Engineer: The target is a PIN domain-containing protein from Sulfolobaceae.

Target sequence: MKDAETLDFALVEVSNVVWKKAVLTGELTGKDVIKAITIVKEYLPQLLTVNKSIDLIERAIEISVNEKITVYDSLYIALAECKGSKLVTGDKKQYDVAKKYVISELI

Starting minibinder sequence: MARRRRLRLQEIFALPEPEAERAFERYLAENGLDSLPPEERRLLFEAFRYLFGSPDGAYVVPLEDELARRRRQ

Here is the predicted structure of the unmutated complex.
Amino acid sequence: MKDAETLDFALVEVSNVVWKKAVLTGELTGKDVIKAITIVKEYLPQLLTVNKSIDLIERAIEISVNEKITVYDSLYIALAECKGSKLVTGDKKQYDVAKKYVISELI
Amino acid sequence: MARRRRLRLQEIFALPEPEAERAFERYLAENGLDSLPPEERRLLFEAFRYLFGSPDGAYVVPLEDELARRRRQ
């Protein structure tokens, strides 16, 4: 189907990045930020499979408690586990935990 | 014209940034999004660069070896 999958939470993460560009660099106005997020929200699901974090939250919490990592990191591990897919991450701490559960790659 | 193997998002964002941007433009065209205004294409590039090219991004991909193995059976 599509090359990769992510979570709806990724849109929250991207929104924060776009907001920082407006606030910290002045590259965007407030209206530009809203337009930018509207564009990402519209087209991200056309390019990636976007999964609902709420559907994974129980498993994510179990992993977070067991491994003492954030729920945010555990959500992506739970996604990979649910899909029988490989997790790709740039976060060494997330990777070290994830490889106990799923096939994982550190970039 | 010789055809290049289709780059996946993981491969695109492993390239140096100018090359990654050109490859992402081709990726958009392959998905029917090359008609978007340039500013919208740039916003998508930045979003995907965060998700696929930054230490803070994470995503999942199909297991290549498992899929290939299953097709052979």

Analyst: Every structure and outcome here is a computed prediction, with no binding measured.

Engineer: Does the L9H+Y27K+L33Y+V60Q variant show enhanced predicted affinity over the starting design?

Analyst: No, greatly diminished, and the binder cannot be placed reliably. Binder Val60 originally packs against target Glu5, Leu79, Ala80, Ser85 and Leu87, a largely nonpolar patch that may suit glutamine poorly. The other mutations could also contribute. The start remains the baseline.

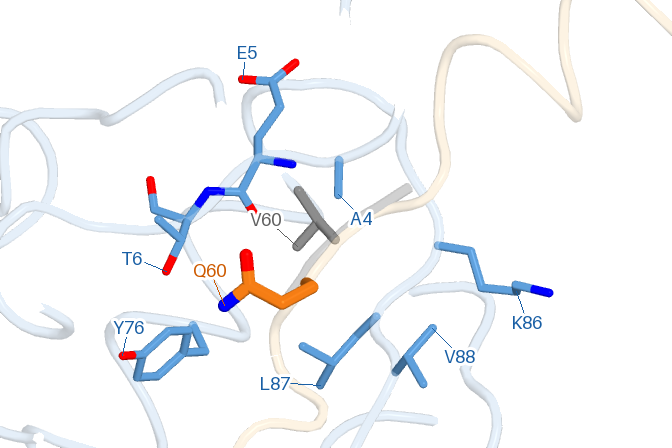
V60Q overlaid on the starting pose near target Glu5, Tyr76 and Leu87, with the old side chain gray, the new one orange and target residues blue. Throughout, dashed lines are the polar contacts of just the one model drawn; the text counts only contacts that most of the models share.

Engineer: Would R8S be considered an affinity-maturing change?

Analyst: No, predicted affinity stays flat. Arginine and serine alike only graze target Asp3 from this binder loop, so the baseline stands.

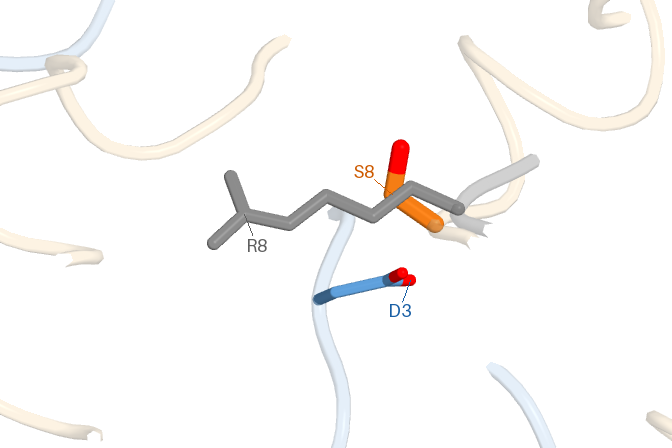
R8S beside target Asp3.

Engineer: Suppose L28D were present. Would this become a poorer binder?

Analyst: Yes, it is predicted to be poorer. Leu28, in the binder's second helix, brushes target Leu47, while aspartate makes no lasting contact. Binder Gln10 also loses its hydrogen bond to target Glu105, though salt bridges appear elsewhere. Aspartate may unsettle the helix or sit badly near a nonpolar surface.

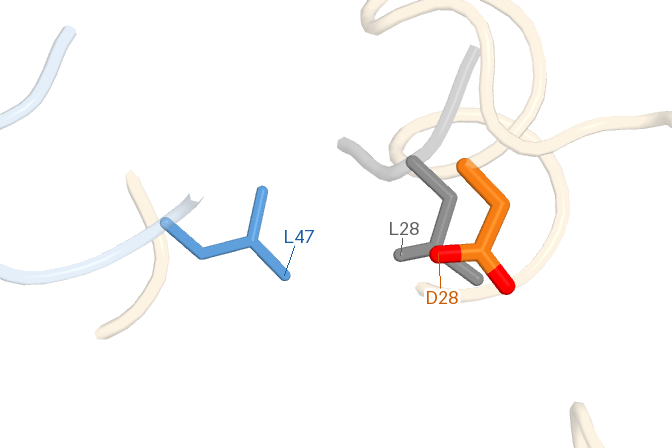
L28D near target Leu47.

Engineer: Does L63I enhance predicted affinity over the baseline?

Analyst: No, it is comparable. Either side chain packs from this binder loop against target Ser85, Lys86 and Ile103, as their similar size and chemistry would suggest. Leucine stays.

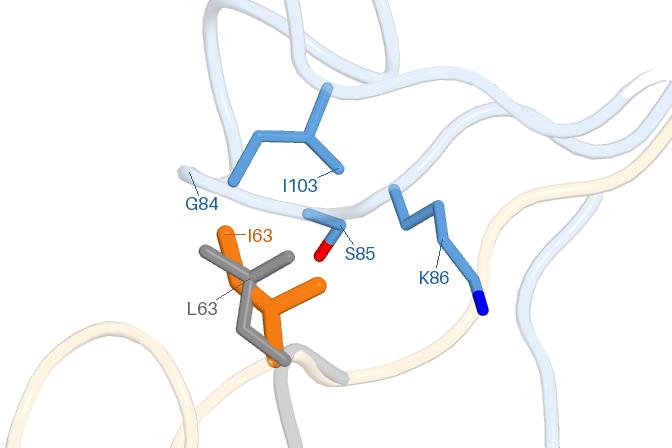
L63I with target Gly84, Ser85, Lys86 and Ile103.

Engineer: Would L43F count as affinity-maturing?

Analyst: Yes, it matures predicted affinity and joins the baseline. Leu43, in the binder's third helix, rests on target Ala36, and phenylalanine reaches target Lys35 as well. The broader ring probably covers the hydrocarbon stem of that lysine. Binder Glu46 also gains a salt bridge to target Lys21.

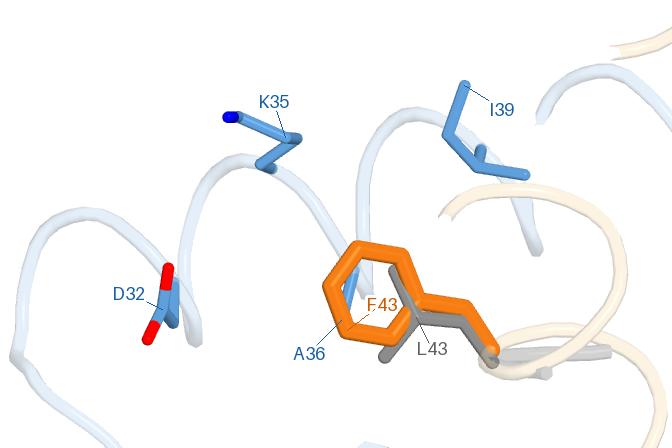
L43F with target Asp32, Lys35, Ala36 and Ile39.

Engineer: Suppose R8S+Q10K+L51I+L63P were added. Would binding be poorer?

Analyst: No, it is predicted to be better, and all four mutations enter the baseline. In the binder's first helix, Lys10 turns a hydrogen bond with target Glu105 into a salt bridge, despite lying near the like-charged target Lys86. Binder Ile51 keeps target Ala10 but gives up Val14, while neighboring binder Tyr50 gains a hydrogen bond to target Glu13. The binder's Ser8 and Pro63 touch the target less than their predecessors. The new polar contacts may explain the gain, but no single mutation can be credited.

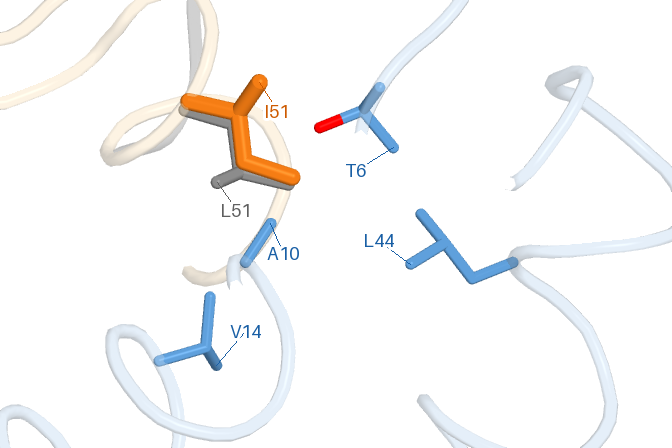
L51I among target Thr6, Ala10, Val14 and Leu44.

Engineer: Does E40F+F52E+A58S+V60A show enhanced affinity over this baseline?

Analyst: No, predicted affinity is sharply diminished, with no dependable binding pose. In the baseline, binder Phe52 lies against target Ala4 and Leu48, and the binder strand sets Ala58 on target Tyr76 and Val60 in its nonpolar patch. Adding charge at 52 and shrinking 60 plausibly undermine that packing, though the effects cannot be separated.

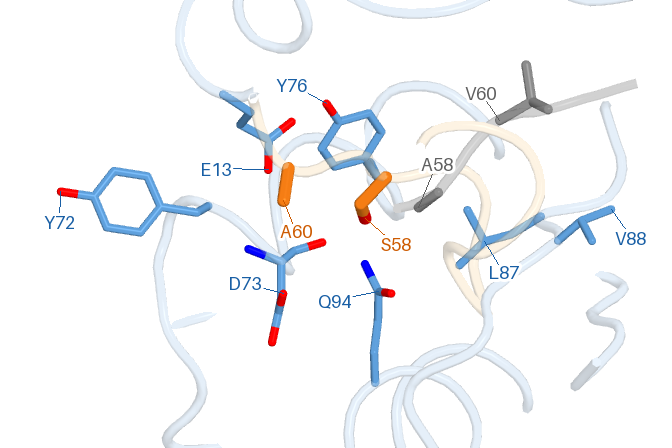
V60A and A58S overlaid on the baseline pose near target Tyr76, Leu87 and Val88.

Engineer: Would F43Y+F48V+I51K+V61T mature affinity?

Analyst: No, it severely erodes predicted affinity. Binder Phe48, in the third helix, packs against target Leu44, Leu47 and Leu48, whereas valine only skims the first two. Binder Lys51 forms a salt bridge to target Glu13, but binder Tyr50 loses its hydrogen bond there. Binder Thr61 adds a hydrogen bond to the backbone of target Asp3. These polar gains apparently cannot replace the lost hydrophobic packing.

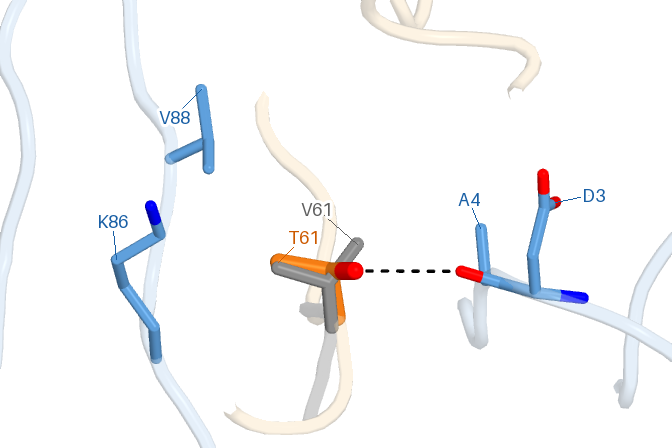
V61T with target Asp3, Ala4, Lys86 and Val88.

Engineer: With F43W+F52Q+P55H+Y59E, would this be a poorer binder?

Analyst: Yes, far poorer in the prediction. Binder Gln52 abandons target Ala4 and Leu48, and binder Glu59 keeps the backbone hydrogen bond to target Val88 but no longer packs on it. Binder Trp43 shifts from target Lys35 toward Asp32 and Ile39, while binder His55 replaces a backbone pairing with target Asp91 by other contacts to it. Losing the rings at 52 and 59 is a plausible cause, though neither is isolated.

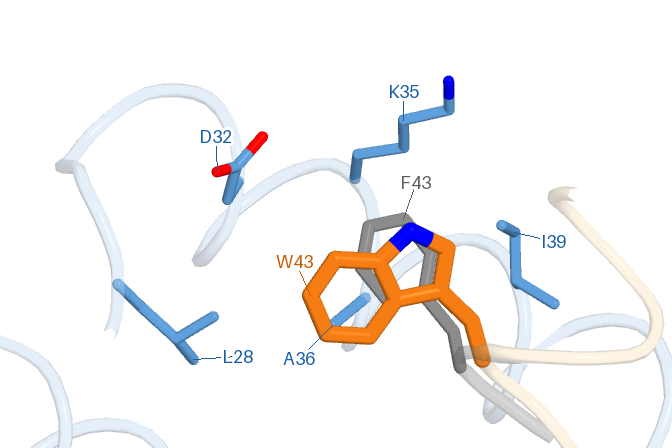
F43W with target Asp32, Lys35, Ala36 and Ile39.

Engineer: Does N31S+P37S+F43Y+D65E enhance predicted affinity?

Analyst: No, it is comparable, and the baseline holds. Binder Tyr43 covers target Lys35 and Ala36 as phenylalanine does, suggesting either ring fits. Binder Ser31 has less contact with target Leu47 than asparagine, and binder loop positions 37 and 65 stay off the interface.

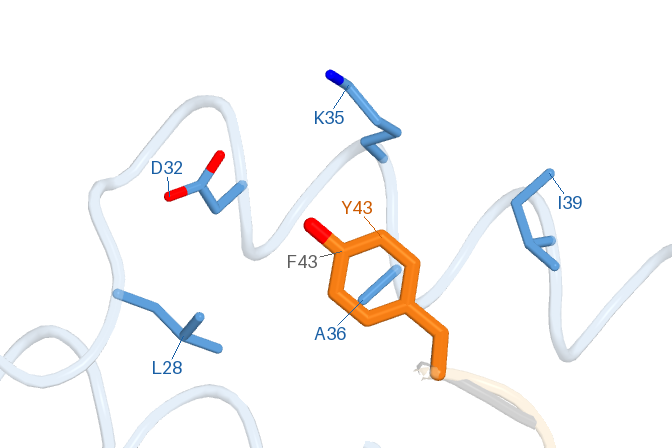
F43Y near target Lys35, Ala36 and Ile39.

Engineer: Would K10Q+N31E+F43L+Y50G be an affinity-maturing change?

Analyst: No, it erodes modelled affinity heavily. Binder Tyr50 hydrogen-bonds to target Glu13 and lies across Glu13, Val14 and Val17. Glycine does none of that and may also loosen the third helix. The reversions at binder positions 10 and 43 give up the salt bridge to target Glu105 and the packing on target Lys35, so the loss may be shared.

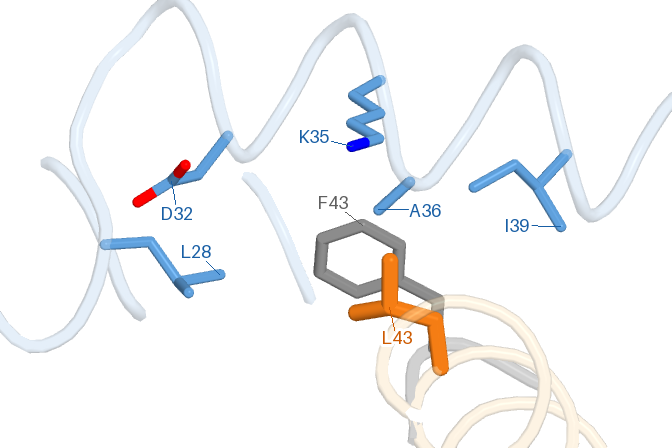
F43L near target Lys35, Ala36 and Ile39.

Engineer: Suppose L33D+E40D+D56E+A58W were present. Would binding suffer?

Analyst: Yes, it is predicted to be much poorer. Binder Leu33 packs from a loop onto target Tyr43 and Leu47, and aspartate keeps only Tyr43. Binder Trp58 spreads beyond target Tyr76 to Asp73, Leu87, Thr89 and Gln94, yet binder Tyr50 loses its hydrogen bond. Charge on a nonpolar patch, or crowding by tryptophan, could outweigh the added contacts.

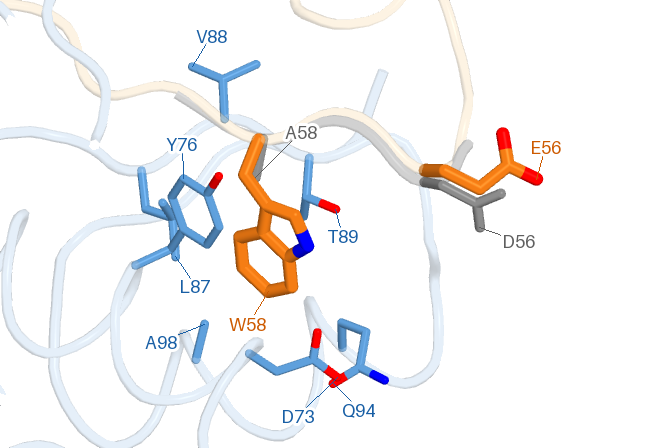
A58W and D56E with target Asp73, Tyr76, Leu87, Thr89 and Gln94.

Engineer: Does P62D show enhanced affinity over the baseline?

Analyst: No, computed affinity is comparable. This binder loop position only grazes the target either way. Binder Glu66 gains a salt bridge to target Lys86 but also approaches the like-charged target Glu105, and the effects may cancel.

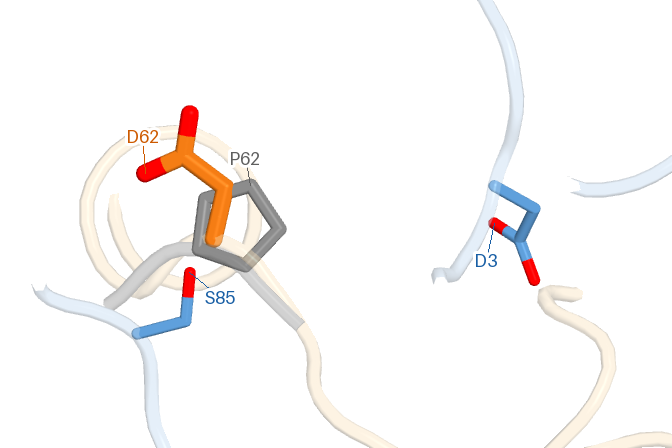
P62D near target Asp3 and Ser85.

Engineer: Would R22A mature affinity?

Analyst: No, predicted affinity stays flat. Neither arginine nor alanine holds any contact with the target from this spot in the binder's second helix.

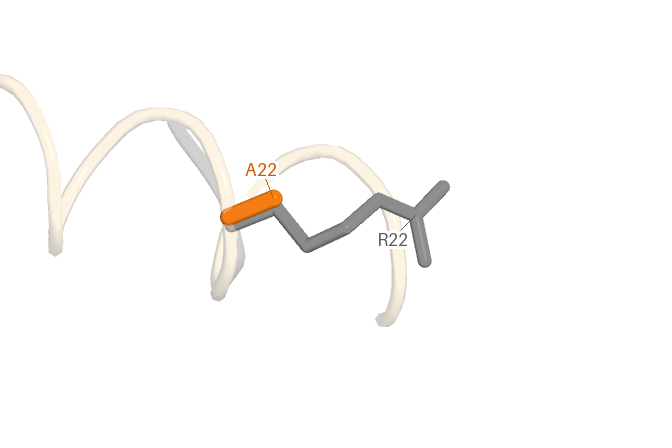
R22A, with no target residue close enough to draw.

Engineer: Would L7K make this a poorer binder?

Analyst: No, it is expected to be about as good as before. This binder loop position stays clear of the target. A like-charge approach between binder Arg49 and target Lys21 disappears without evident benefit, and the baseline is unchanged.

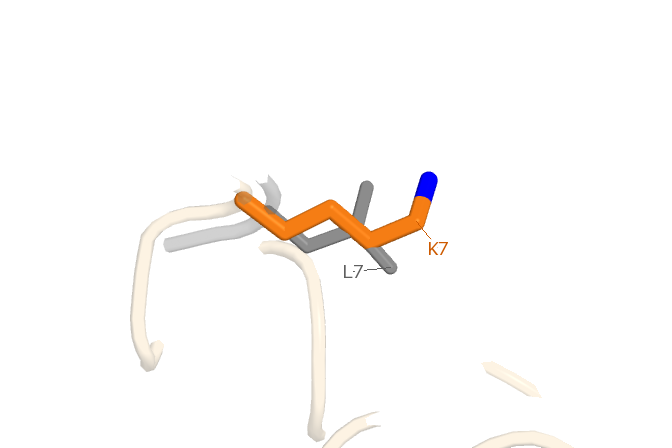
L7K, with no target residue within drawing range.

Engineer: Does E46D enhance predicted affinity?

Analyst: No, it is comparable. In the baseline's third helix, Glu46 now only brushes target Lys21, while aspartate forms a salt bridge with it. The pairing may gain little more than it costs to strip water from the charges. Glutamate stays.

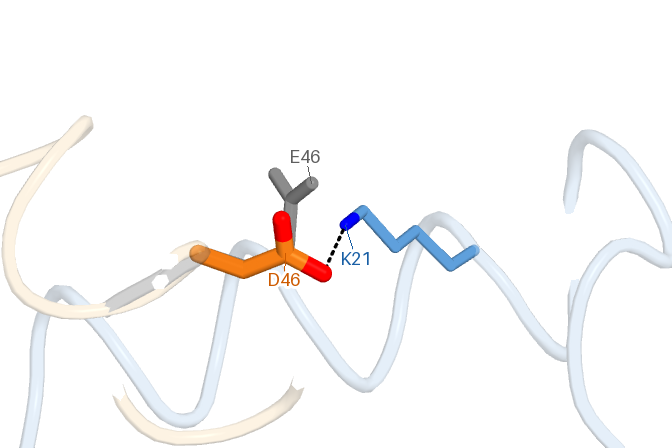
E46D beside target Lys21.

Engineer: Would K10M+P55H+A58T+P62F be considered affinity-maturing?

Analyst: No, it erodes predicted affinity. Binder Met10 cannot form the salt bridge to target Glu105, binder His55 loses the backbone hydrogen bond to target Asp91, and binder Tyr59 loses its own to target Val88. Binder Thr58 gains packing on target Leu87, and binder Phe62 on target Ala4 and Val88, both with new hydrogen bonds. The strand seems to rearrange, perhaps into a less favorable fit.

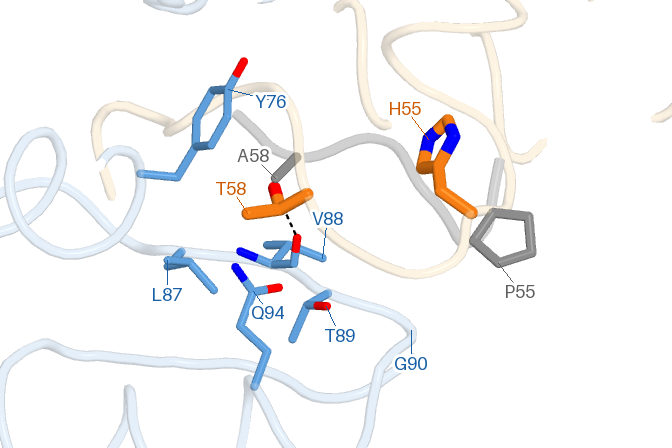
A58T and P55H with target Tyr76, Leu87, Val88 and Gln94.

Engineer: Suppose L7R+L33E+A47E+F48Y were present. Would this become a poorer binder?

Analyst: Yes, far poorer by prediction, and no trustworthy pose emerges. In the baseline, binder Ala47 nestles against target Val14 and Val40, where glutamate would probably bury both bulk and charge. Binder Glu33 and Tyr48 would also bring polar groups toward target Leu47. With no pose, these remain inferences from the old contacts.

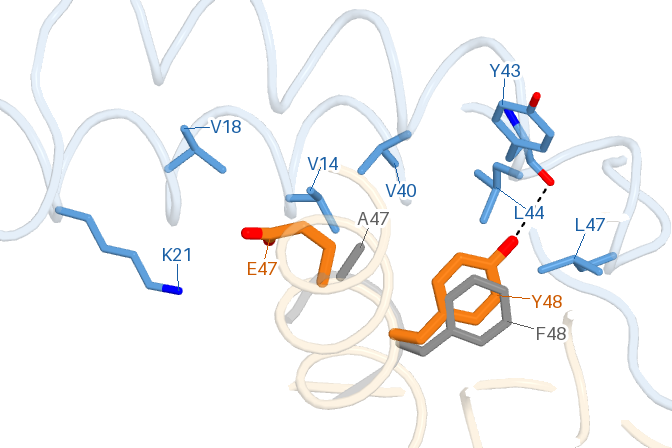
F48Y and A47E overlaid on the baseline pose near target Val14, Val40, Leu44 and Leu47.

Engineer: Which design is best overall?

Analyst: The one carrying R8S+Q10K+L43F+L51I+L63P. It is predicted to bind far better than the start, and its interface is modelled with confidence.

Final sequence: MARRRRLSLKEIFALPEPEAERAFERYLAENGLDSLPPEERRFLFEAFRYIFGSPDGAYVVPPEDELARRRRQ

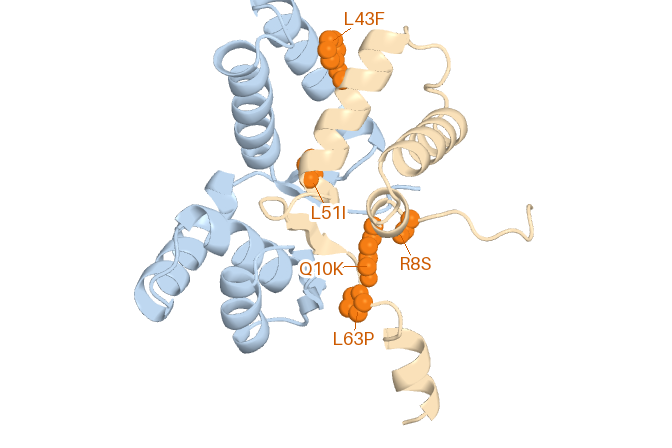
The final complex, with the target pale blue, the binder pale orange and side chains that differ from the start as orange spheres.

Engineer: What does this target want from a binder?

Analyst: The predictions favor a helix with a hydrophobic face against the target's helices, alongside a strand paired with the target's backbone. On the binder helix, that means a small Ala47 against target Val14 and Val40, Phe48 and Phe52 on the target's leucine-rich patch, and Tyr50 over target Val14 and Val17 with a hydrogen bond to Glu13. The clearest single gain is phenylalanine at binder position 43, over target Lys35 and Ala36, where tyrosine also seems acceptable.

On the binder strand, they favor keeping the backbone hydrogen bonds of Tyr59, Val60 and Val61, with valine at 60 filling its nonpolar patch, a small Ala58, and Pro55 in the preceding loop. Binder Leu33 covers target Tyr43 and Leu47, and binder Lys10 complements target Glu105.

They disfavor aspartate at binder position 28 and variants that put charged or polar groups on the hydrophobic contacts or shrink the aromatic anchors, although most of that evidence comes from combined mutations. Single changes at binder positions 7, 8, 22, 46, 62 and 63 make little predicted difference, and extra contacts at the edge do not appear to repay disturbed packing in the core.